Changes to an antibody Fv against ISG20L2

The target was the exonuclease domain of human ISG20L2: PRKMVAIDCEMVGTGPKGHVSSLARCSIVNYNGDVLYDEYILPPCHIVDYRTRWSGIRKQHMVNATPFKIARGQILKILTGKIVVGHAIHNDFKALQYFHPKSLTRDTSHIPPLNRKADCPENATMSLKHLTKKLLNRDIQVGKSGHSSVEDAQATMELYKLVEVEWEEHLARNPP

The starting Fv, with VH and VL each numbered sequentially: VH: QVQLVQSGAEVKKPGASVKVSCKASGYTFTDYYMHWVRQAPGQGLEWVGWINPDSGGTFYAQKFRGRVTMTRDTSISTAYMELSRLRSDDTAVYYCARGDYSYGYEFDLWGRGTLVTVSS VL: QAVLTQPPSVSGAPGQRVTISCTGSSSNIGAGYDVHWYQQLPGTAPKLLIYDNSNRPSGVPDRFSGSKSGTSASLAITGLQAEDEADYYCQSYDSSLSAWVFGGGTQLTVL

Co-folded model of the target and the binder:
Amino acid sequence: PRKMVAIDCEMVGTGPKGHVSSLARCSIVNYNGDVLYDEYILPPCHIVDYRTRWSGIRKQHMVNATPFKIARGQILKILTGKIVVGHAIHNDFKALQYFHPKSLTRDTSHIPPLNRKADCPENATMSLKHLTKKLLNRDIQVGKSGHSSVEDAQATMELYKLVEVEWEEHLARNPP
Amino acid sequence: QVQLVQSGAEVKKPGASVKVSCKASGYTFTDYYMHWVRQAPGQGLEWVGWINPDSGGTFYAQKFRGRVTMTRDTSISTAYMELSRLRSDDTAVYYCARGDYSYGYEFDLWGRGTLVTVSS
Amino acid sequence: QAVLTQPPSVSGAPGQRVTISCTGSSSNIGAGYDVHWYQQLPGTAPKLLIYDNSNRPSGVPDRFSGSKSGTSASLAITGLQAEDEADYYCQSYDSSLSAWVFGGGTQLTVL
């Protein structure tokens, strides 16, 4: 059986006025929620806005952070050949400058059966926080210190497990 | 109407540079990658690289690294590709093509191409 | 030296069925990346014909179909018509090159 991992990333602002989103942390967990990778990442561009309230990234995290090029290589080795689960996962892949095969990608923000379980419209894009509260009875992203990419990756895997059998069968019958 | 309009044909000497433009209209320029693909006379399609118009980030095929620069001007919805140190085998039609950020790996909209001729 | 291999040419009579193969490797099609097909009429830009192995964009007739198996893909054209005379390219992504890759192209001649 093919291995499955979940990924979540945190971004900081680079570029003019800090409007460009650049990768500053990445966490990857396995099927059981064990952490396979969790590193702060130094963007190749000057950080203009740490976005700490949401990202949880502070200046001290960047002191010993892994340079983007090295971190990207480490992350891609983990992702290659695996089913990768994420929430709005195209943002994570864009920040990594990476294209994972569509057939090996699972996006909890675009799974109609998952929305149905949460009593949400099937085609609506629901936040990770909302789905986690509704379906796992857990509060994530709590407080003013920013999001935890480990916590978010773990929640994403647990959400996918709720629909895994149904959705994997659906994809097998309806290949992309 | 959704379209990509490219600049006109260019004739250049070996060693020179060329800058080709691609103006997007009818859609949100910063929501899609812009790719560049070239086609030498009588030959197939060759991918050159992409630019993310939102961030300005780029990625180039290994063959072109060090000679190609892709840029954009979001105020006029225009992408540019500049190729330097031109050689006769750079003679080709250069296309811009749009690819979806989300899950789009296919190029669903193409410019008409810009012929660049490199001759002594 | 196209990364994806296509026959240089194929031909068929009007009304017949033709297929165009696209052979890749473990770093592209075999890694799970989808195959897209483009039609290029003489003197024009390529046009998306098939995406994600088998899907047709709006406006593409159902006599065009695509499939993927293992490291290879195939484009089938049934009910061949004179206007189908064109060059056809397959496309995928190659993870080892970090690049979009095209087949060498196939010239379809309608007899």

All structures and effects on binding were computed, so they are plausible estimates rather than measurements.

In the first trial, predicted binding after VH N52D + VH G104S + VL S98E was probably weaker. The changes added two carboxylates and replaced a flexible glycine in CDR-H3. Neither this variant nor the starting design could be placed reliably on the target, so no contacts explained the difference. The starting design remained the reference.

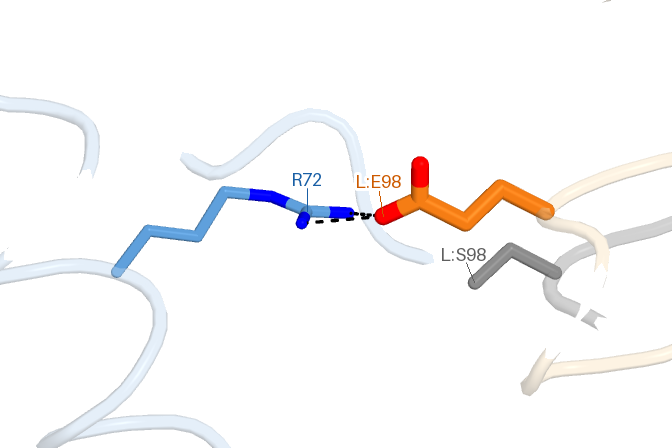
VL S98E is shown with target R72, with the old side chain gray, the new one orange and the target blue. Throughout, dashed lines are the polar contacts of just the one model drawn; only those that persist from model to model count as bonds in the text.

Benchmarked against the reference, VL G32D ranked lower for predicted binding. It put a negative charge on a CDR-L1 position that had had no side chain, but the Fv still had no settled placement, and the cause stayed unclear.

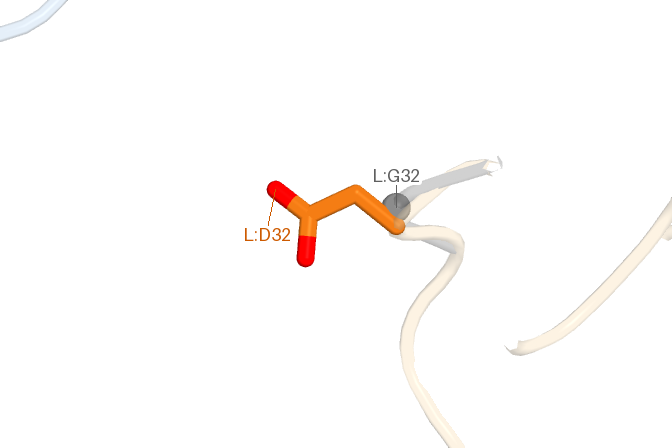
VL G32D is shown with the old binder laid onto the new pose and no target residue nearby.

Relative to the reference, VH N52D + VL G32A seemed to strongly favor complex formation in the model. A defined interface appeared. VH D52, in CDR-H2, formed a salt bridge with target K94, which a neutral asparagine could not do, and the methyl group of VL A32 rested against target P101 and L104. Either might have helped, and both were carried into the new reference.

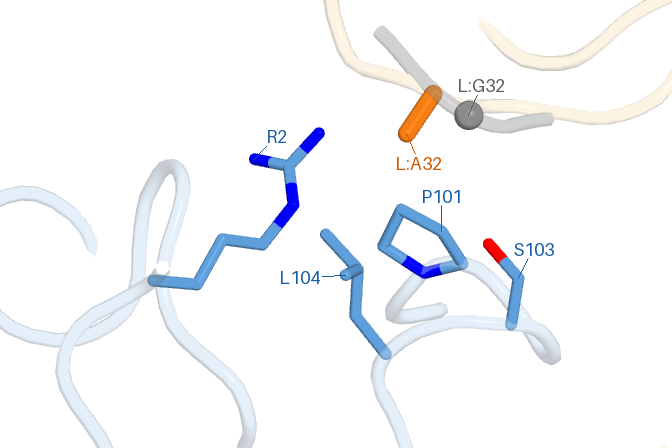
VL G32A is shown among target R2, P101, S103 and L104.

For VH Y33D + VH D52Q + VH F59S + VL Y33M, the prediction was a large decrease in binding. In the reference, VH Y33 had lain against target F99 and VH F59 against target Q97, while VL Y33 had covered target F99, H100 and P101 and hydrogen-bonded to target Y98 and the F99 backbone. With these rings and the VH D52 salt bridge all removed, the placement became uncertain, and no single loss could be blamed.

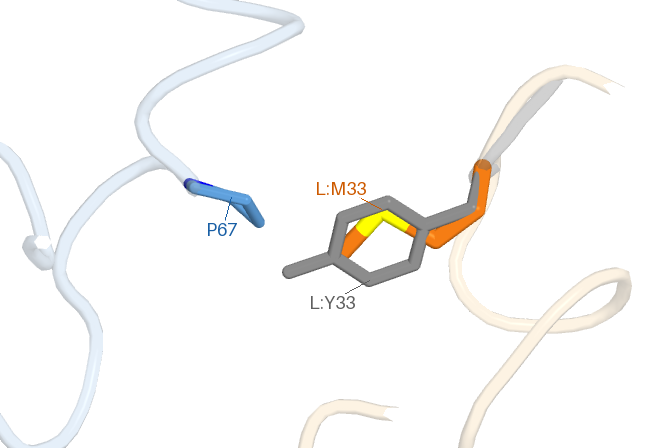
VL Y33M is shown near target P67, with the old binder laid onto the new pose.

The affinity of VH D52N + VH S102Y + VL A32G was estimated to be far below that of the reference. The reversions gave up the salt bridge to target K94 and the methyl contact with target P101 and L104, while the tyrosine replaced a serine that had no stable partner. The complex was again poorly defined.

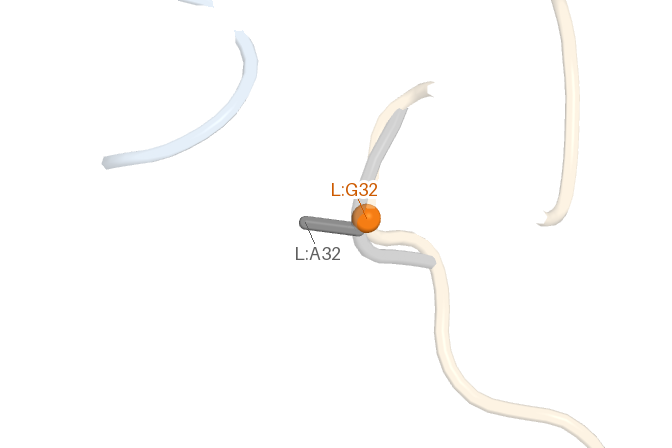
VL A32G is shown with the old binder superposed on the new pose and no target residue in range.

Binding after VH D52N + VL A32G + VL S95Y was predicted to be much weaker. The same reversions came with a different tyrosine, this time at an unengaged position in CDR-L3, and the Fv again lost its defined placement. Together, the two trials suggested that VH D52, VL A32 or both had been holding it there.

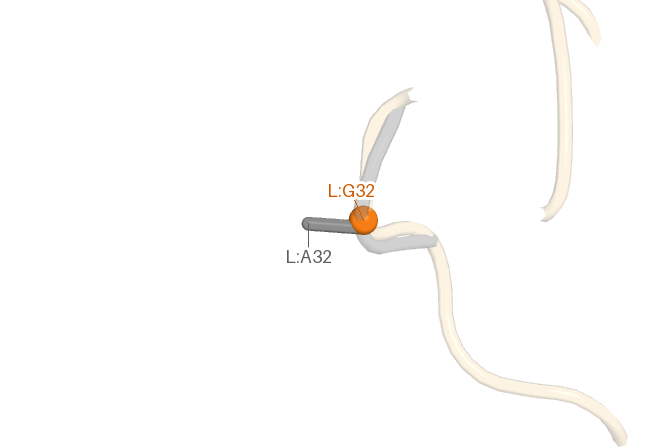
VL A32G is shown, old binder overlaid on the new pose, with no target residue close enough to draw.

Against the reference, VH R65Q + VL A32G + VL S95Y + VL S98E ranked far higher for predicted binding. VL E98 turned a hydrogen bond with target R72 into a salt bridge, and VL Y95 reached target T80. VL G32 traded the alanine's packing for a backbone hydrogen bond to target S103, while VH position 65, in the framework, stayed out of contact. VH Y105 and VH E106 both let go of target K102. All four changes were carried forward. The alanine was evidently dispensable here, which pointed to VH D52 as the more important earlier gain.

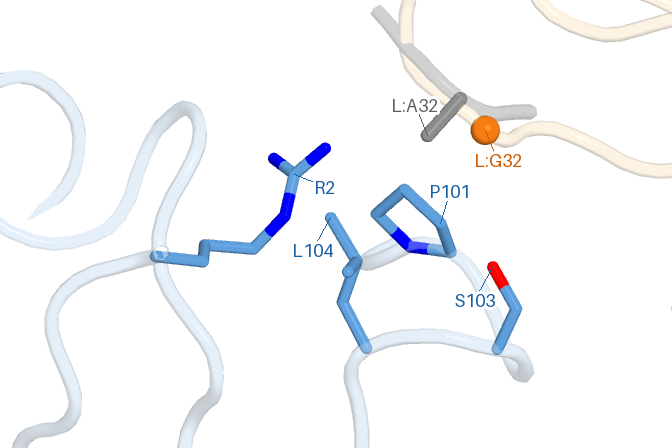
VL A32G is shown among target R2, P101, S103 and L104.

In the model, VH D31N seemed to leave complex formation about as favorable as before. Neither residue at this CDR-H1 position held a contact. Packing of VH W50 on target Q97 and of VH S102 on target H90 dropped away at no evident cost, and the change was not kept.

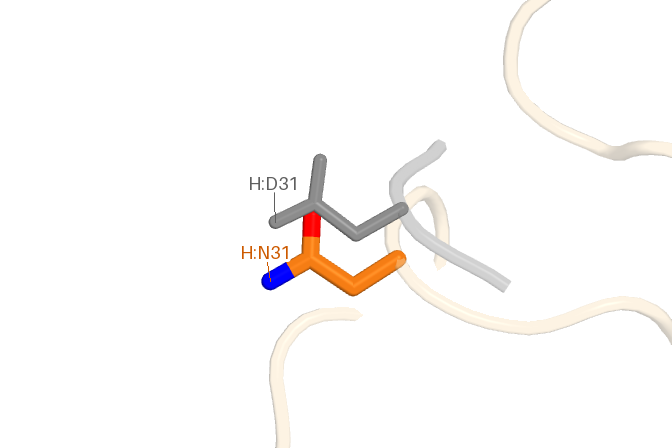
VH D31N is shown with no target residue nearby.

The predicted effect of VH D54N + VH Q65E + VH S102T was a large loss of binding. VH D54 had been a second carboxylate on target K94, and the amide lost that salt bridge. VH T102 did not retain the serine's contact with target H90, and VH E65 engaged nothing. New packing of VH Y103 on target F93 and VL D52 on target K102 did not compensate. The lost charge pair was a plausible cause, though it was not isolated.

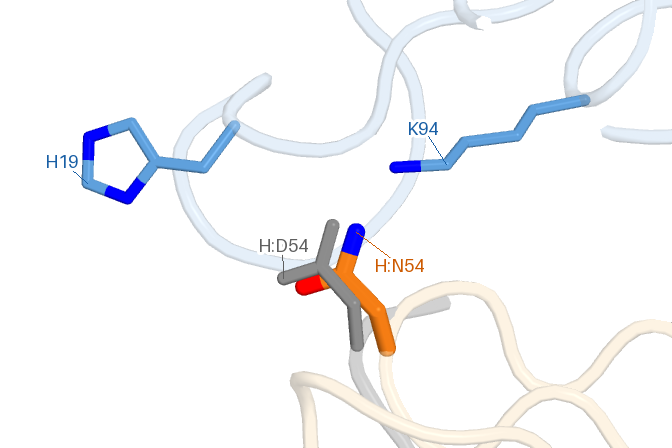
VH D54N is shown with target H19 and K94.

The affinity of VH Y105L was estimated to be far lower than that of the reference. Leucine still touched target F99 but had no hydroxyl to hydrogen-bond with the backbone of target H100. VH W50 also lost target Q97 and F99, and VH D54 lost target K94, although VH Y101 gained target H90. This CDR-H3 tyrosine seemed to help seat the neighboring loop in a way that hydrophobic contact alone could not.

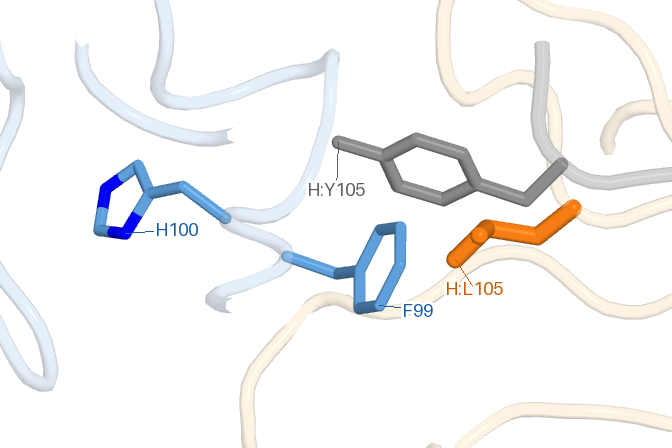
VH Y105L is shown against target F99 and H100.

Computed binding after VH Q65E + VH D100G + VL Y95S was much weaker. Of the replaced residues, only VL Y95 had a steady contact, with target T80, yet the whole placement became unreliable. A glycine at VH position 100 may have loosened CDR-H3, but the contacts could not establish that.

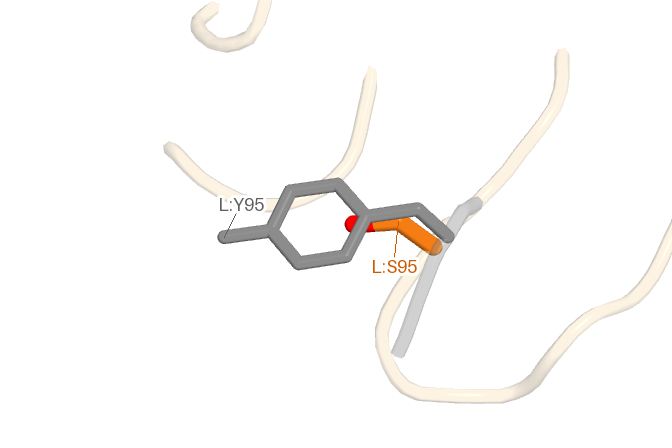
VL Y95S is shown with the old binder laid onto the new pose and no target residue nearby.

Compared with the reference, VL H36Y ranked about equally for predicted binding. The histidine had made no lasting contact, and the longer tyrosine only grazed target K102. VH Y105 also regained its packing on that lysine, to no clear benefit. The reference stood.

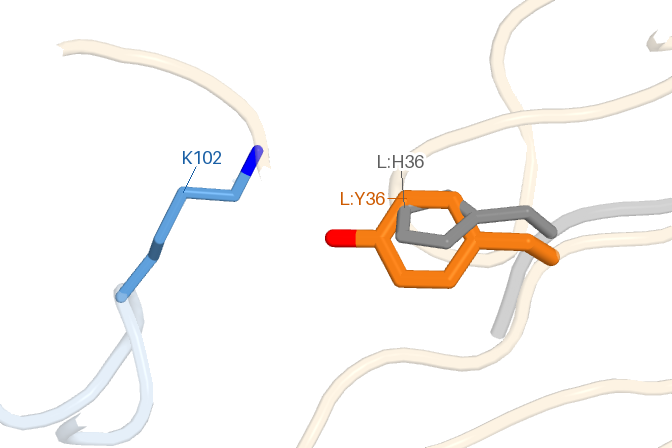
VL H36Y is shown beside target K102.

VL Y95I seemed to favor complex formation in the model. The tyrosine had packed against target T80, whereas isoleucine only brushed target T80 and Y98, so the contacts did not readily explain the gain. A compact, branched hydrophobic side chain may simply have fitted this spot more comfortably. The variant became the reference.

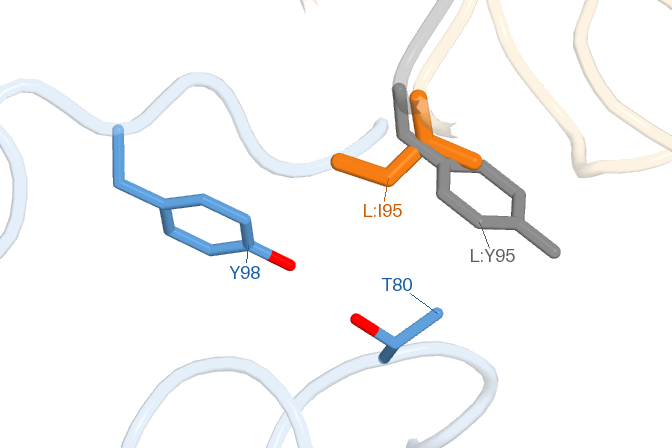
VL Y95I is shown with target T80 and Y98.

For VH Q65E + VH Y105W + VL I95S, the prediction was a steep drop in binding. Tryptophan spread over target F99, H100 and K102 but, like leucine, lacked the hydrogen bond to the target H100 backbone. VL S95 lost the isoleucine's light contacts, and VH E65 remained unengaged. A restored salbridge between VH E106 and target K102 did not offset this. The result fitted a need for tyrosine at VH position 105, though the serine may have shared the blame.

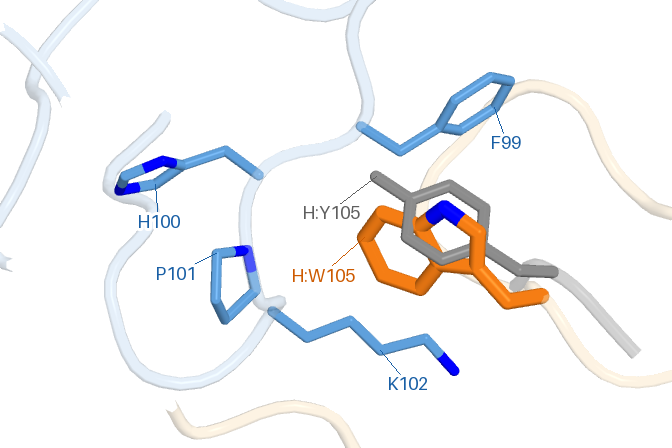
VH Y105W is shown against target F99, H100, P101 and K102.

The affinity of VH W50T was estimated to be lower than that of the reference. The indole had spanned target Q97 and F99, and the much smaller threonine reached neither. VH F59 took over both contacts and VH D100 paired with target K102, perhaps cushioning the loss, but VH D54 and VH Y101 came away from target K94. The tryptophan stayed.

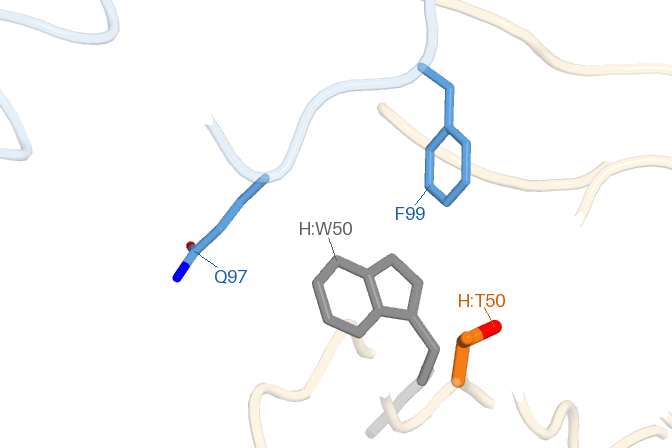
VH W50T is shown with target Q97 and F99.

Binding after VH D31N + VL D34E + VL H36Y was predicted to be stronger. VL D34 had scarcely reached target K102. Glutamate, one methylene longer, lay against target P101 and K102 and hydrogen-bonded to the backbone of target K102 and S103. VH Y101 gained a hydrogen bond to target K94, and VH Y103 a backbone one to target K102. The other two changes made no steady contact and had each been neutral in an earlier reference, so VL E34 was the likeliest contributor. All three were carried forward.

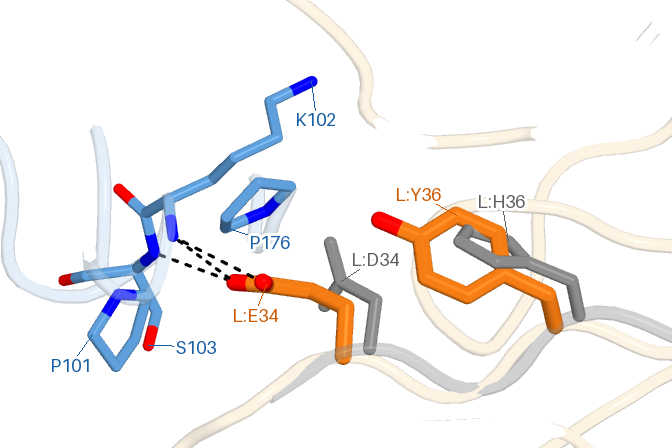
VL D34E + VL H36Y is shown with target P101, K102, S103 and P176.

Benchmarked against the new reference, VH Q65E + VL G32A + VL E34D ranked about the same for predicted binding. Aspartate fell back to a glancing contact with target K102, while alanine exchanged the backbone hydrogen bond to target S103 for packing on target P101 and L104. VH E65 again had no partner. The two CDR-L1 changes may have offset each other, and nothing was kept.

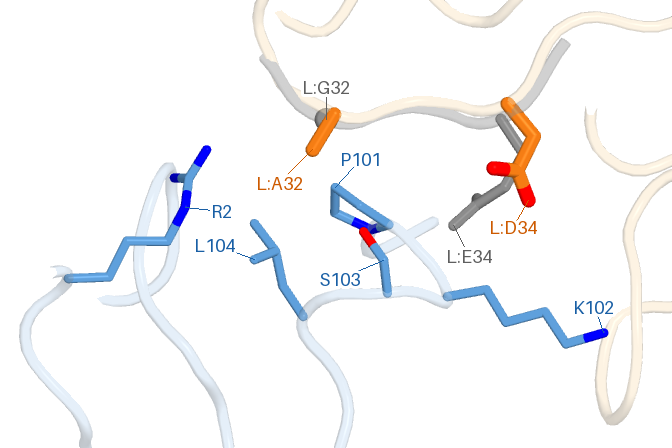
VL G32A + VL E34D is shown among target R2, P101, K102, S103 and L104.

VH Q65E + VL S54N + VL N55K seemed to leave modelled complex formation essentially unaffected. The first two positions were out of contact. In CDR-L2, VL N55 had just grazed target P176, and the lysine sat near the like charge of target K102. Flexible side chains presumably made that tolerable, and the reference was unchanged.

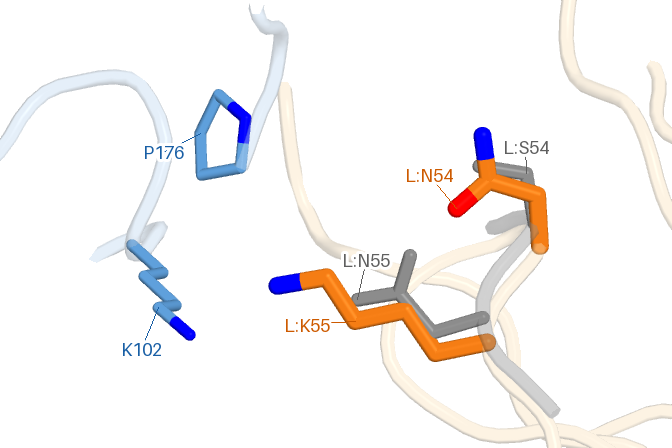
VL N55K + VL S54N is shown with target K102 and P176.

The predicted effect of VH Y103D + VL E98Y was a large decrease in binding. VH D103 kept the backbone hydrogen bond to target K102 but lost the tyrosine's packing and hydrogen bond with target H110. VL Y98 leaned on target L76 in place of the salt bridge to target R72. Added contacts from VH Y105 to target K102 and from VL Y33 to target Y98 did not make up for these losses, either of which could have dominated.

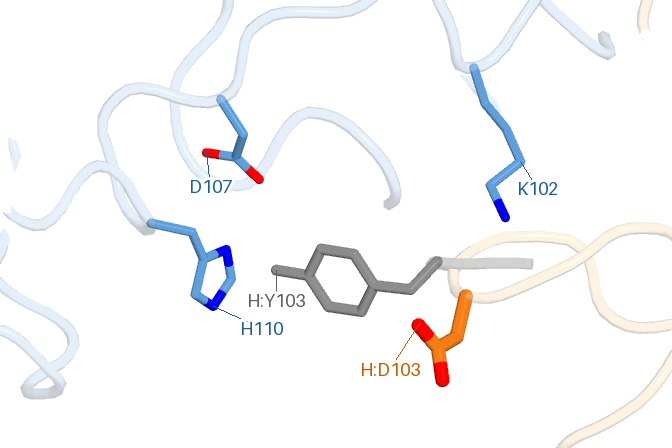
VH Y103D is shown with target K102, D107 and H110.

The best design was therefore the reference from the sixteenth trial, which ranked far above the start for predicted binding. It carried VH D31N + VH N52D + VH R65Q + VL D34E + VL H36Y + VL S95I + VL S98E.

Its sequence: VH: QVQLVQSGAEVKKPGASVKVSCKASGYTFTNYYMHWVRQAPGQGLEWVGWIDPDSGGTFYAQKFQGRVTMTRDTSISTAYMELSRLRSDDTAVYYCARGDYSYGYEFDLWGRGTLVTVSS VL: QAVLTQPPSVSGAPGQRVTISCTGSSSNIGAGYEVYWYQQLPGTAPKLLIYDNSNRPSGVPDRFSGSKSGTSASLAITGLQAEDEADYYCQSYDISLEAWVFGGGTQLTVL

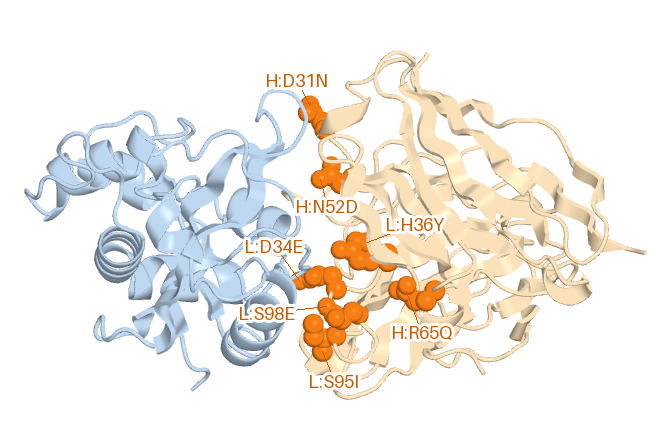
The final complex is shown with the target pale blue, the binder pale orange and the side chains that differ from the start as orange spheres.

Overall, the predictions favored an aromatic cradle around target F99, built from VH Y33, W50 and Y105 and VL Y33, Y93 and W100. They also favored hydrogen bonds to the backbone of the target loop from F99 to S103, supplied by VL Y33, VH Y105 and VL E34, although aspartate at VL position 34 did about as well in a variant with VL A32. Around that center, the preferred binder met target cations with carboxylates: VH D52 and D54 at target K94, VL E98 at target R72, and the unvaried VL D52 at target K102. Isoleucine was the best residue tried at VL position 95, beside target T80 and Y98, and VH Y103 offered both a ring and a hydrogen bond to target H110.

The clearest things to avoid, by these predictions, were shrinking VH W50 and replacing VH Y105 with a side chain that packed but lost its hydrogen bond. Combinations that removed the carboxylates facing target K94 or R72, or stripped away interface aromatics, were also strongly disfavored. Extra contacts elsewhere did not repay those losses.